# Tuning a nanobody against an algal pentapeptide repeat protein

The target, a pentapeptide repeat-containing protein from Chlorophyta: MKAPAPLSKGTSLLLGLAAAASTLTAPPAFAEARLPPIDRDPNRCERAYTGNTIGQANAVSDKILDLRQCNFTGKNLSGKVLSGALLKEATLPNSILRETVLTKAYAVGADFTGADMTNAVIDRVDFRKANLKDVIFANAVITGGQFEGANLEGALFDGALIGNEDAKRLCANPTLTKEGRADVGCRIK

The starting nanobody: QVQLVESGGGSVQAGGSLRLSCAASGSLSDDWIFGWFRQAPGKEREGVAALDTLHGLEYYANSVKGRFTVSLDNAKNTVYLQMNSLKPEDTALYYCAAKPSDFHIKLEAEAYDYWGQGTQVTVSA

Co-folded model of the target and the binder:
């Protein structure tokens, strides 16, 4: 009388995989930001070309622009005041943003590939996970910005106003390339 | 100058709900971040929720996500914390805090400039 070989070990692997999947969803110590519902105004993206007055007028009379997921590829927004704008996952490749005011904009995950931000005022902007590849920040004000997870490959900072803490954050980003590192004043290894 | 006064604390049974209020003096400008913190006996103060009033962004600790909701009533200059499905581990002294809007950490107590006196929440099993 011979015991049959146990072929049910595959069932144990399936249970183990389910447990592993559960643990992979648990690790974050704190919650991500929850955004308000996207503004239902069908013209919300077009309002970028008008801009806003936040920072110039009392906040009760104006509201920030909701430009989430809007497409401004190749568009000219030069000189527009977009302070506080919601730009999460907006697409702005090769856009012209010269002298644009983006103070305190929420630009997490936005795509600025090749954008020209010469002389832009972009202090206290949240660029986490943004694509900033080949962006021109010449003479821009970028103090107080957040760049964690941003792609800075080919980004240029000639003449940009950068504080010491800003420089530390930029120089720690592994995607910042040779010319950008020189512009920021990163230590040479 | 900002002054913050909490209210709405109390005792409830597990599974119950409470709404905390934080009345702010002055204008609740678009440039402020309000945070809710709690401190249980023998533990460090921890961030619970935050509201960026400029962007309408809400931040929650993982331990309260889906159960707690932060909100603002501009007309009353009052920030609320709606706490649903309360558990005994939610028992703590709850504080409202405020800071000027910036990109920095929203749930770290060290970043906040103004604090209320606290209101006690007790959740019995």
């Amino acid at each position: 009388m011979k015991a049959p070989a146990p072929l049910s070990k595959g069932t144990s692997l399936l249970l183990g995989l389910a447990a592993a999947a559960s643990t992979l969803t648990a690790p974050p110590a704190f919650a991500e930001a929850r955004l308000p519902p996207i503004d239902r105004d069908p013209n919300r993206c077009e309002r970028a070309y008008t801009g806003n007055t936040i920072g110039q007028a009392n906040a009760v009379s104006d509201k920030i622009l909701d430009l989430r997921q809007c497409n401004f590829t190749g568009k000219n927004l030069s000189g527009k005041v977009l302070s506080g704008a919601l730009l999460k996952e907006a697409t702005l490749p090769n856009s012209i943003l010269r002298e644009t005011v983006l103070t305190k904009a929420y630009a997490v995950g936005a795509d600025f590939t090749g954008a020209d931000m010469t002389n832009a005022v972009i202090d206290r902007v949240d660029f986490r996970k943004a694509n900033l590849k080949d962006v021109i920040f010449a003479n821009a004000v970028i103090t107080g910005g957040q760049f964690e997870g941003a792609n800075l490959e080919g980004a240029l900072f000639d003449g940009a106003l950068i504080g010491n803490e800003d420089a530390k954050r930029l120089c720690a980003n592994p995607t910042l390339t040779k010319e950008g590192r020189a512009d920021v004043g990163c230590r040479i290894k | 100058q900002v002054q913050l006064v909490e209210s709405g604390g109390g005792s409830v049974q597990a599974g119950g709900s409470l709404r905390l209020s934080c009345a702010a003096s002055g204008s609740l400008s678009d440039d402020w971040i309000f945070g809710w913190f709690r401190q249980a006996p023998g533990k460090e103060r921890e961030g619970v929720a935050a509201l960026d009033t400029l962007h309408g962004l809400e931040y929650y600790a993982n331990s309260v996500k889906g159960r707690f909701t932060v909100s603002l009533d501009n007309a009353k200059n009052t920030v609320y914390l709606q706490m649903n499905s309360l558990k005994p581990e939610d028992t703590a002294l709850y504080y409202c805090a405020a800071k000027p809007s910036d990109f920095h950490i929203k749930l770290e107590a060290e970043a906040y400039d103004y604090w209320g006196q606290g209101t006690q929440v007790t959740v019995s099993a």

The site combined a short target strand at Ala31 to Arg34 with loops bearing Gly84, Lys104, Tyr106 and Gln146. The nanobody met it mainly through CDR2, with one contact each from CDR1 and CDR3. Residues are numbered sequentially along each chain, not by an antibody scheme. All structures here were computed, and outcomes came from scoring their interfaces rather than from measurement.

1. The first mutant was H104D, at a CDR3 histidine with no consistent target contact. It was predicted to be neutral, and the starting design remained the current lead. The pose moved, and the aspartate only grazed target Gln146, probably too lightly to matter.

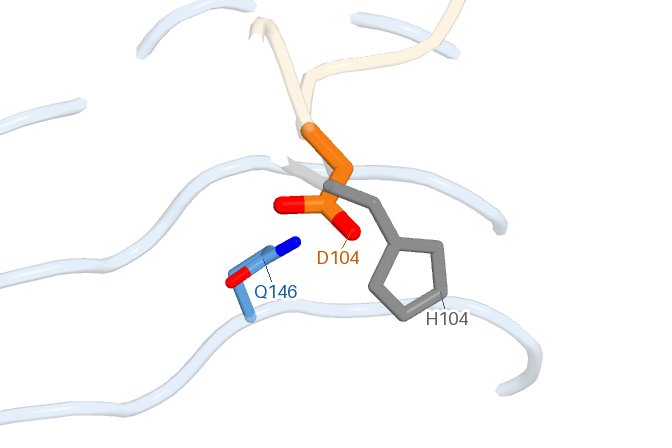
H104D near target Gln146, with the old binder laid onto the new pose; in close-ups, old side chains are gray, new ones orange and target residues blue. Each close-up shows one of several predicted models, with close polar atoms joined by dashes; a bond that most other predictions lack is treated as absent in the text.

2. Next came S29N and L57I. Ser29 in CDR1 had no lasting contact, while Leu57 in CDR2 lay against target Leu35 and Tyr106. Predicted affinity rose sharply, making this the current lead. Asn29 stayed free and Ile57 kept the same partners, but binder Tyr60 gained a backbone hydrogen bond with target Glu32. Isoleucine favors extended backbones and may have steadied this strand pairing, though neither substitution was tested alone.

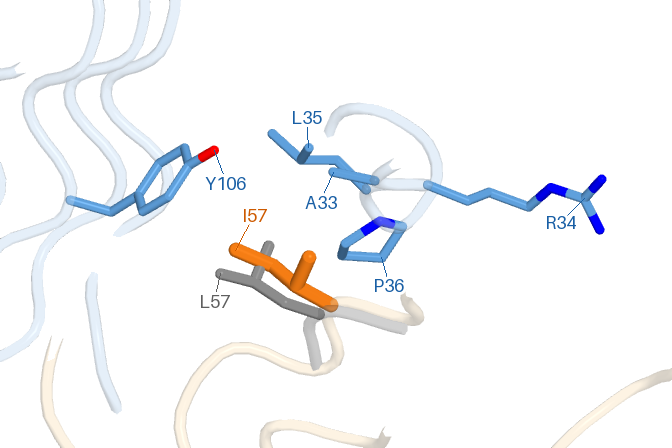
L57I among target Ala33, Arg34, Leu35, Pro36 and Tyr106.

3. S101W and F103L both altered CDR3, where Ser101 brushed target Lys104 and Phe103 rested on target Arg124 and Asp126. The mutant ranked higher and became the current lead. In a shifted pose, Trp101 lay against target Lys104 and Arg124, while Leu103 touched target Arg124, Val125, Asp126, Gly145 and Gln146. A broad indole can cover the long stems of basic side chains, and flexible leucine may have fitted more closely than a ring. Either or both could explain the gain.

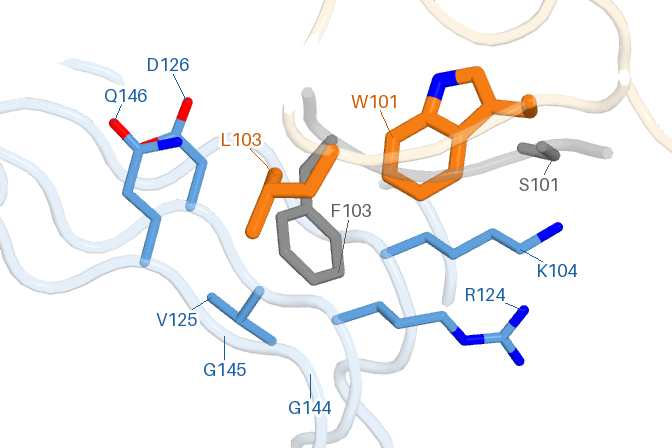
S101W and F103L with target Lys104, Arg124 to Asp126 and Gly144 to Gln146.

4. D31V replaced the CDR1 aspartate that formed a salt bridge with target Lys104. This was predicted to be strongly deleterious and was dropped. Val31 found no stable partner and the pose shifted, although binder His55 gained packing against target Gly84. Valine cannot balance a lysine's charge, so the lost ion pair was the likely cause.

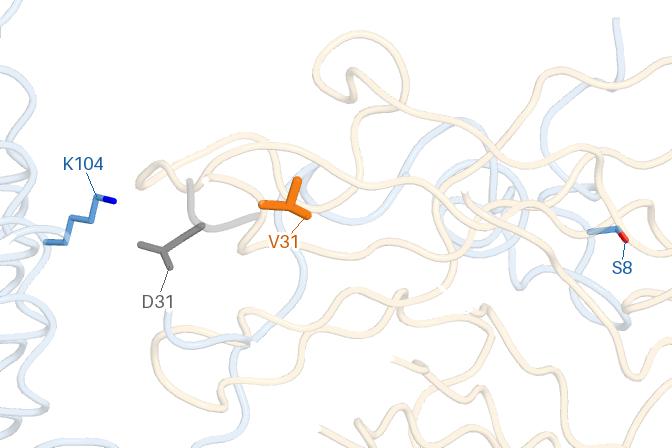
D31V with target Ser8 and Lys104.

5. L103R changed the CDR3 leucine spanning target Arg124 to Asp126, Gly145 and Gln146. The modelled interaction got weaker, so leucine stayed. Arg103 hydrogen-bonded to the backbone of target Gly144, and its own backbone bonded to target Gln146, but it left the Arg124 loop and sat near target Arg169. As the pose moved, binder His55 also lost its bond to target Gly84. Charge repulsion and lost contacts probably outweighed the new bonds.

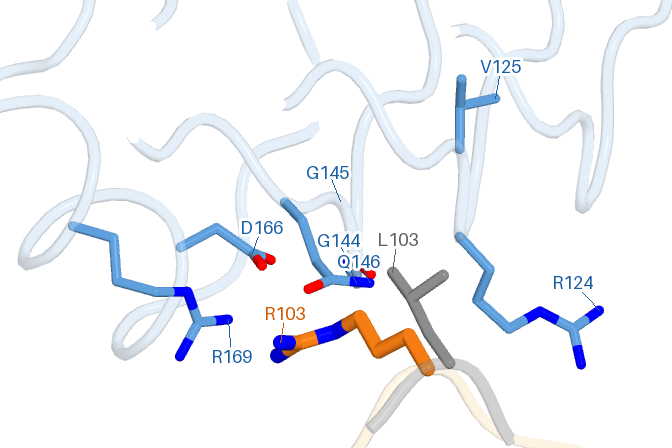
L103R with target Arg124, Val125, Gly144 to Gln146, Asp166 and Arg169.

6. H104F swapped the ring of binder His104, which by now leaned on target Gln146. The mutant ranked level with the current lead and was not kept. Phe104 touched both Gln146 and Arg169 on the target, suggesting that extra contact at this polar edge was worth little.

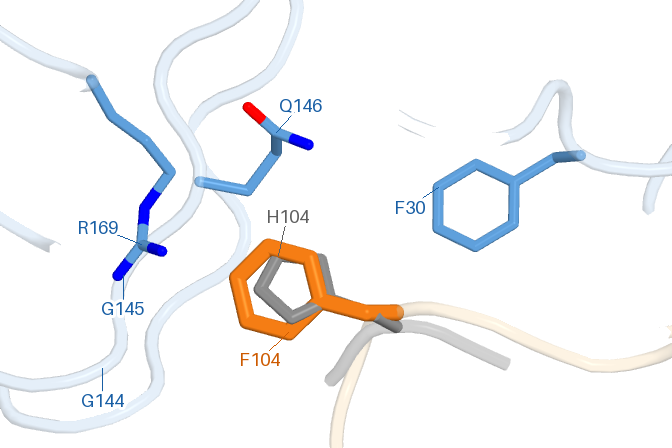
H104F with target Phe30, Gly144 to Gln146 and Arg169.

7. L107I exchanged one isomer for another in CDR3, where Leu107 touched target Ala31. It was predicted to be beneficial and became the current lead. Ile107 instead nestled against target Pro28, Ala29 and Phe30. With size and hydrophobicity essentially unchanged, branching closer to the backbone probably gave a better fit to this nonpolar loop.

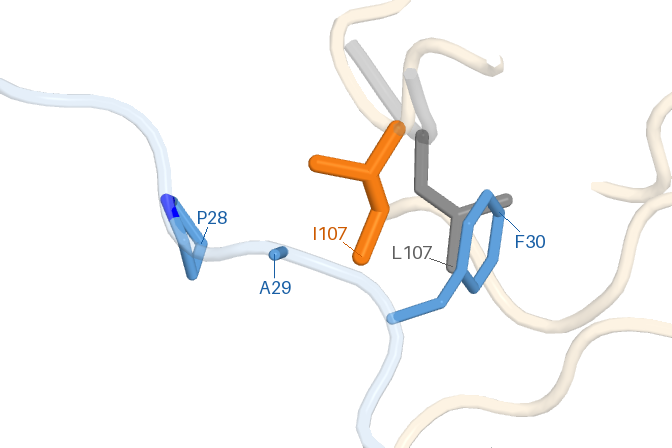
L107I beside target Pro28, Ala29 and Phe30, with the old binder laid onto the new pose.

8. H104D was tried again, this time with the histidine resting on target Gln146. Predicted affinity held steady, and the current lead was unchanged. Asp104 made only glancing contact with Gln146. Binder Arg45 picked up target Pro4, while binder Glu58 and Asn62 lost their packing on target Arg34 and Ala31. Position 104 appeared tolerant of very different chemistry.

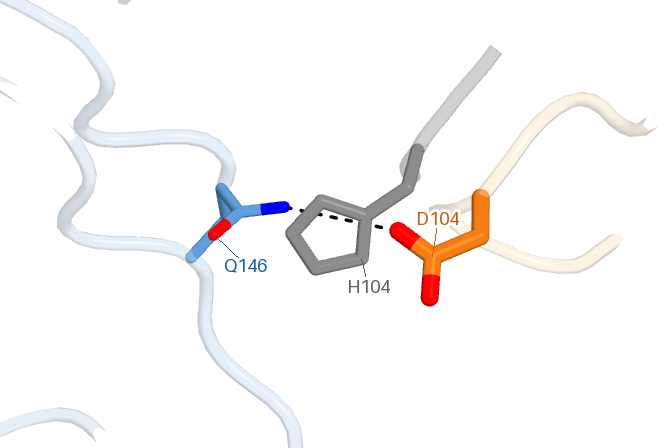
H104D beside target Gln146.

9. H55E and I57M changed CDR2. His55 hydrogen-bonded to the backbone of target Gly84 and Lys104 and touched target Leu86 and Tyr106, while Ile57 sat against target Ala33, Leu35 and Tyr106. This mutant was far inferior by the score and was discarded. No reliable pose emerged, so its contacts were unknown. Charged glutamate cannot donate hydrogen bonds to backbone carbonyls as histidine can, a plausible cause, but the methionine may have contributed too.

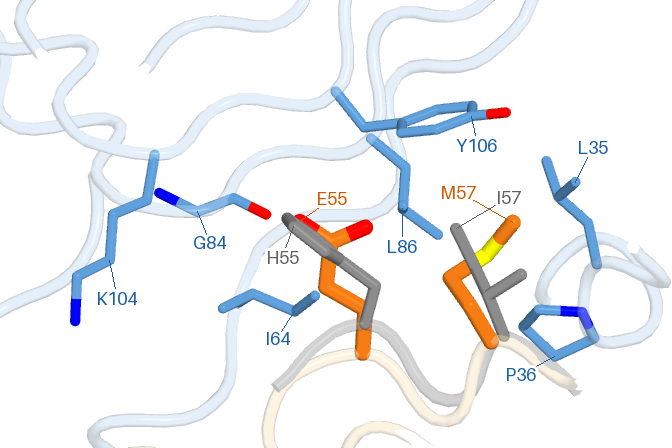
H55E and I57M laid onto the earlier design's pose, with target Leu35, Pro36, Ile64, Gly84, Leu86, Lys104 and Tyr106.

10. The next mutant paired L54D with I57M. In CDR2, Leu54 lay along target Lys104, and Ile57 touched target Ala33, Leu35 and Tyr106. Predicted affinity fell steeply, and neither substitution was kept. Asp54 did form a salt bridge with Lys104, but the pose moved and Met57 missed Ala33. Binder His55 lost its bond to target Gly84 and its contact with Tyr106, and binder Glu58 stopped packing on target Arg34. The new ion pair apparently could not repay this disruption, whichever substitution caused it.

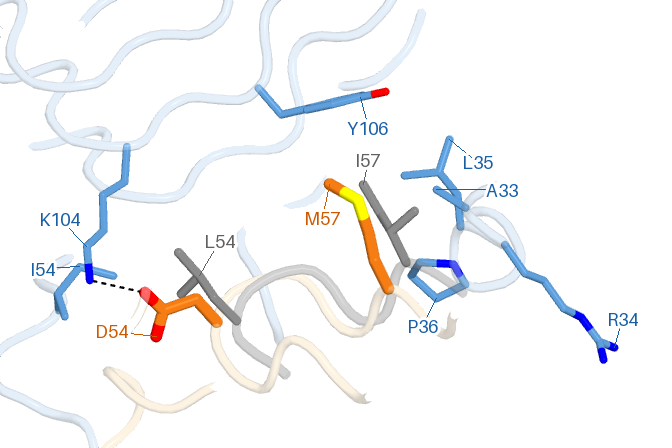
L54D and I57M with target Ala33 to Pro36, Ile54, Lys104 and Tyr106.

11. E110D shortened a CDR3 glutamate that had no regular target partner. The substitution was predicted to be neutral and was left behind. Asp110 also stayed clear, and the only loss was binder Asn62's contact with target Ala31. Keeping the same charge outside the interface presumably disturbed little.

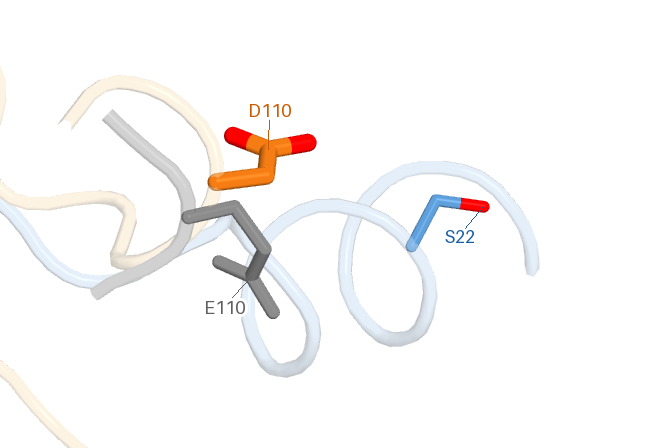
E110D with target Ser22.

12. L28I and D30S altered two CDR1 residues, neither in sustained contact with the target. The modelled interaction got neither stronger nor weaker, so the current lead stood. Both new side chains remained off the interface, which probably explained the indifference.

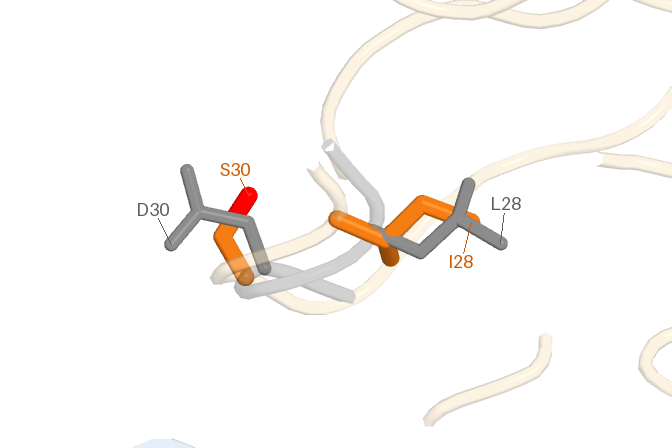
L28I and D30S, with no target residue close enough to be drawn.

13. L54R and Y59V replaced the CDR2 leucine on target Lys104 and the tyrosine on target Phe30 and Ala33. The mutant ranked much lower and was set aside. Arg54 left Lys104 for target Gly84, while the smaller Val59 kept the tyrosine's partners. Binder Asp30 gained a salt bridge with Lys104, but binder His55 lost its bond to Gly84, and binder Ala50 and Glu58 lost packing on target Phe30 and Arg34. A charge at 54 may again have unsettled CDR2, though the missing aromatic ring could equally have mattered.

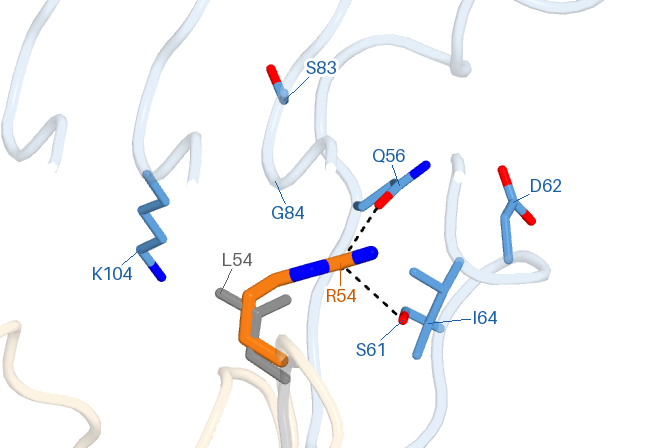
L54R with target Gln56, Ser61, Asp62, Ile64, Ser83, Gly84 and Lys104.

14. E108I made a CDR3 glutamate hydrophobic, at a position without steady target contact. Predicted affinity fell, and the glutamate was retained. Ile108 did not engage the target either, so the contacts offered no explanation.

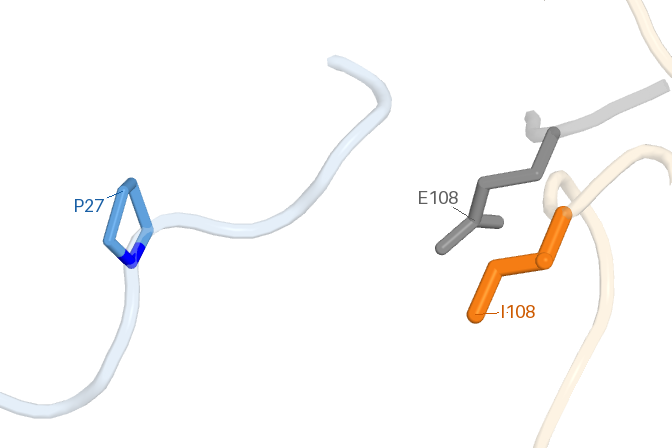
E108I with target Pro27.

15. I57R and W101F changed CDR2's Ile57, on target Ala33, Leu35 and Tyr106, and CDR3's Trp101, on target Lys104 and Arg124. By the score the mutant was markedly inferior, and it was not adopted. Arg57 lost Ala33 and came near target Arg128, while Phe101 no longer reached Arg124. The shifted pose gave binder Asp30 a salt bridge with Lys104 but pulled binder Ala50 and Tyr59 off target Phe30. Both repulsion and the smaller ring were plausible causes.

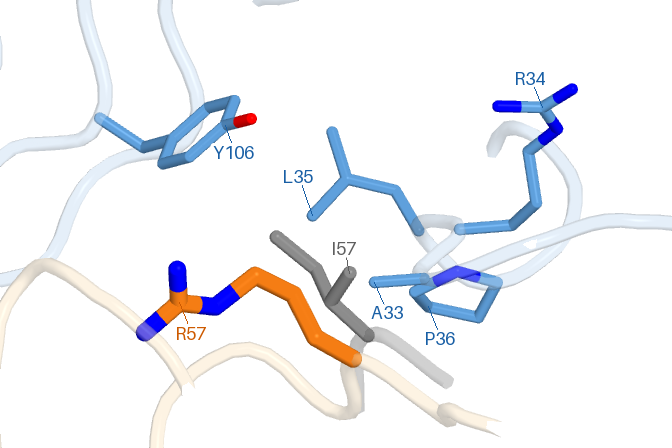
I57R among target Ala33 to Pro36 and Tyr106.

The best design overall came from mutant 7 and carried S29N, L57I, S101W, F103L and L107I. It ranked far above the start, and its interface was predicted with confidence.

Its sequence: QVQLVESGGGSVQAGGSLRLSCAASGSLNDDWIFGWFRQAPGKEREGVAALDTLHGIEYYANSVKGRFTVSLDNAKNTVYLQMNSLKPEDTALYYCAAKPWDLHIKIEAEAYDYWGQGTQVTVSA

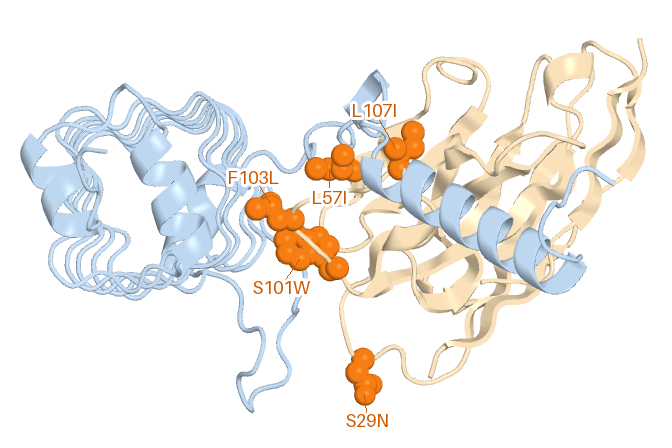
The final complex, with the target pale blue, the binder pale orange and side chains that differ from the start as orange spheres.

For this target, the predictions favor a binder whose Glu58 and Tyr60 pair backbone to backbone with the Ala31 to Arg34 strand. They favor an acid at binder position 31 for target Lys104, and His55 for hydrogen bonds to the target backbone at Gly84 and Lys104. Nonpolar and aromatic side chains complete the interface: Ile107 and Tyr59 around target Phe30, Ile57 on target Leu35 and Tyr106, Leu54 and Trp101 along target Lys104, and Leu103 between the target's Val125 and Gln146 loops. The preferences at 54, 55, 57, 59 and 101 are less certain, because they rest on paired substitutions.

The predictions argue against removing the charge of binder Asp31, or placing arginine at 103 or isoleucine at 108. More tentatively, they disfavor charges at 54, 55 and 57, and methionine at 57. Binder positions 28, 30, 104 and 110 tolerated the substitutions tried, but offered no predicted gain.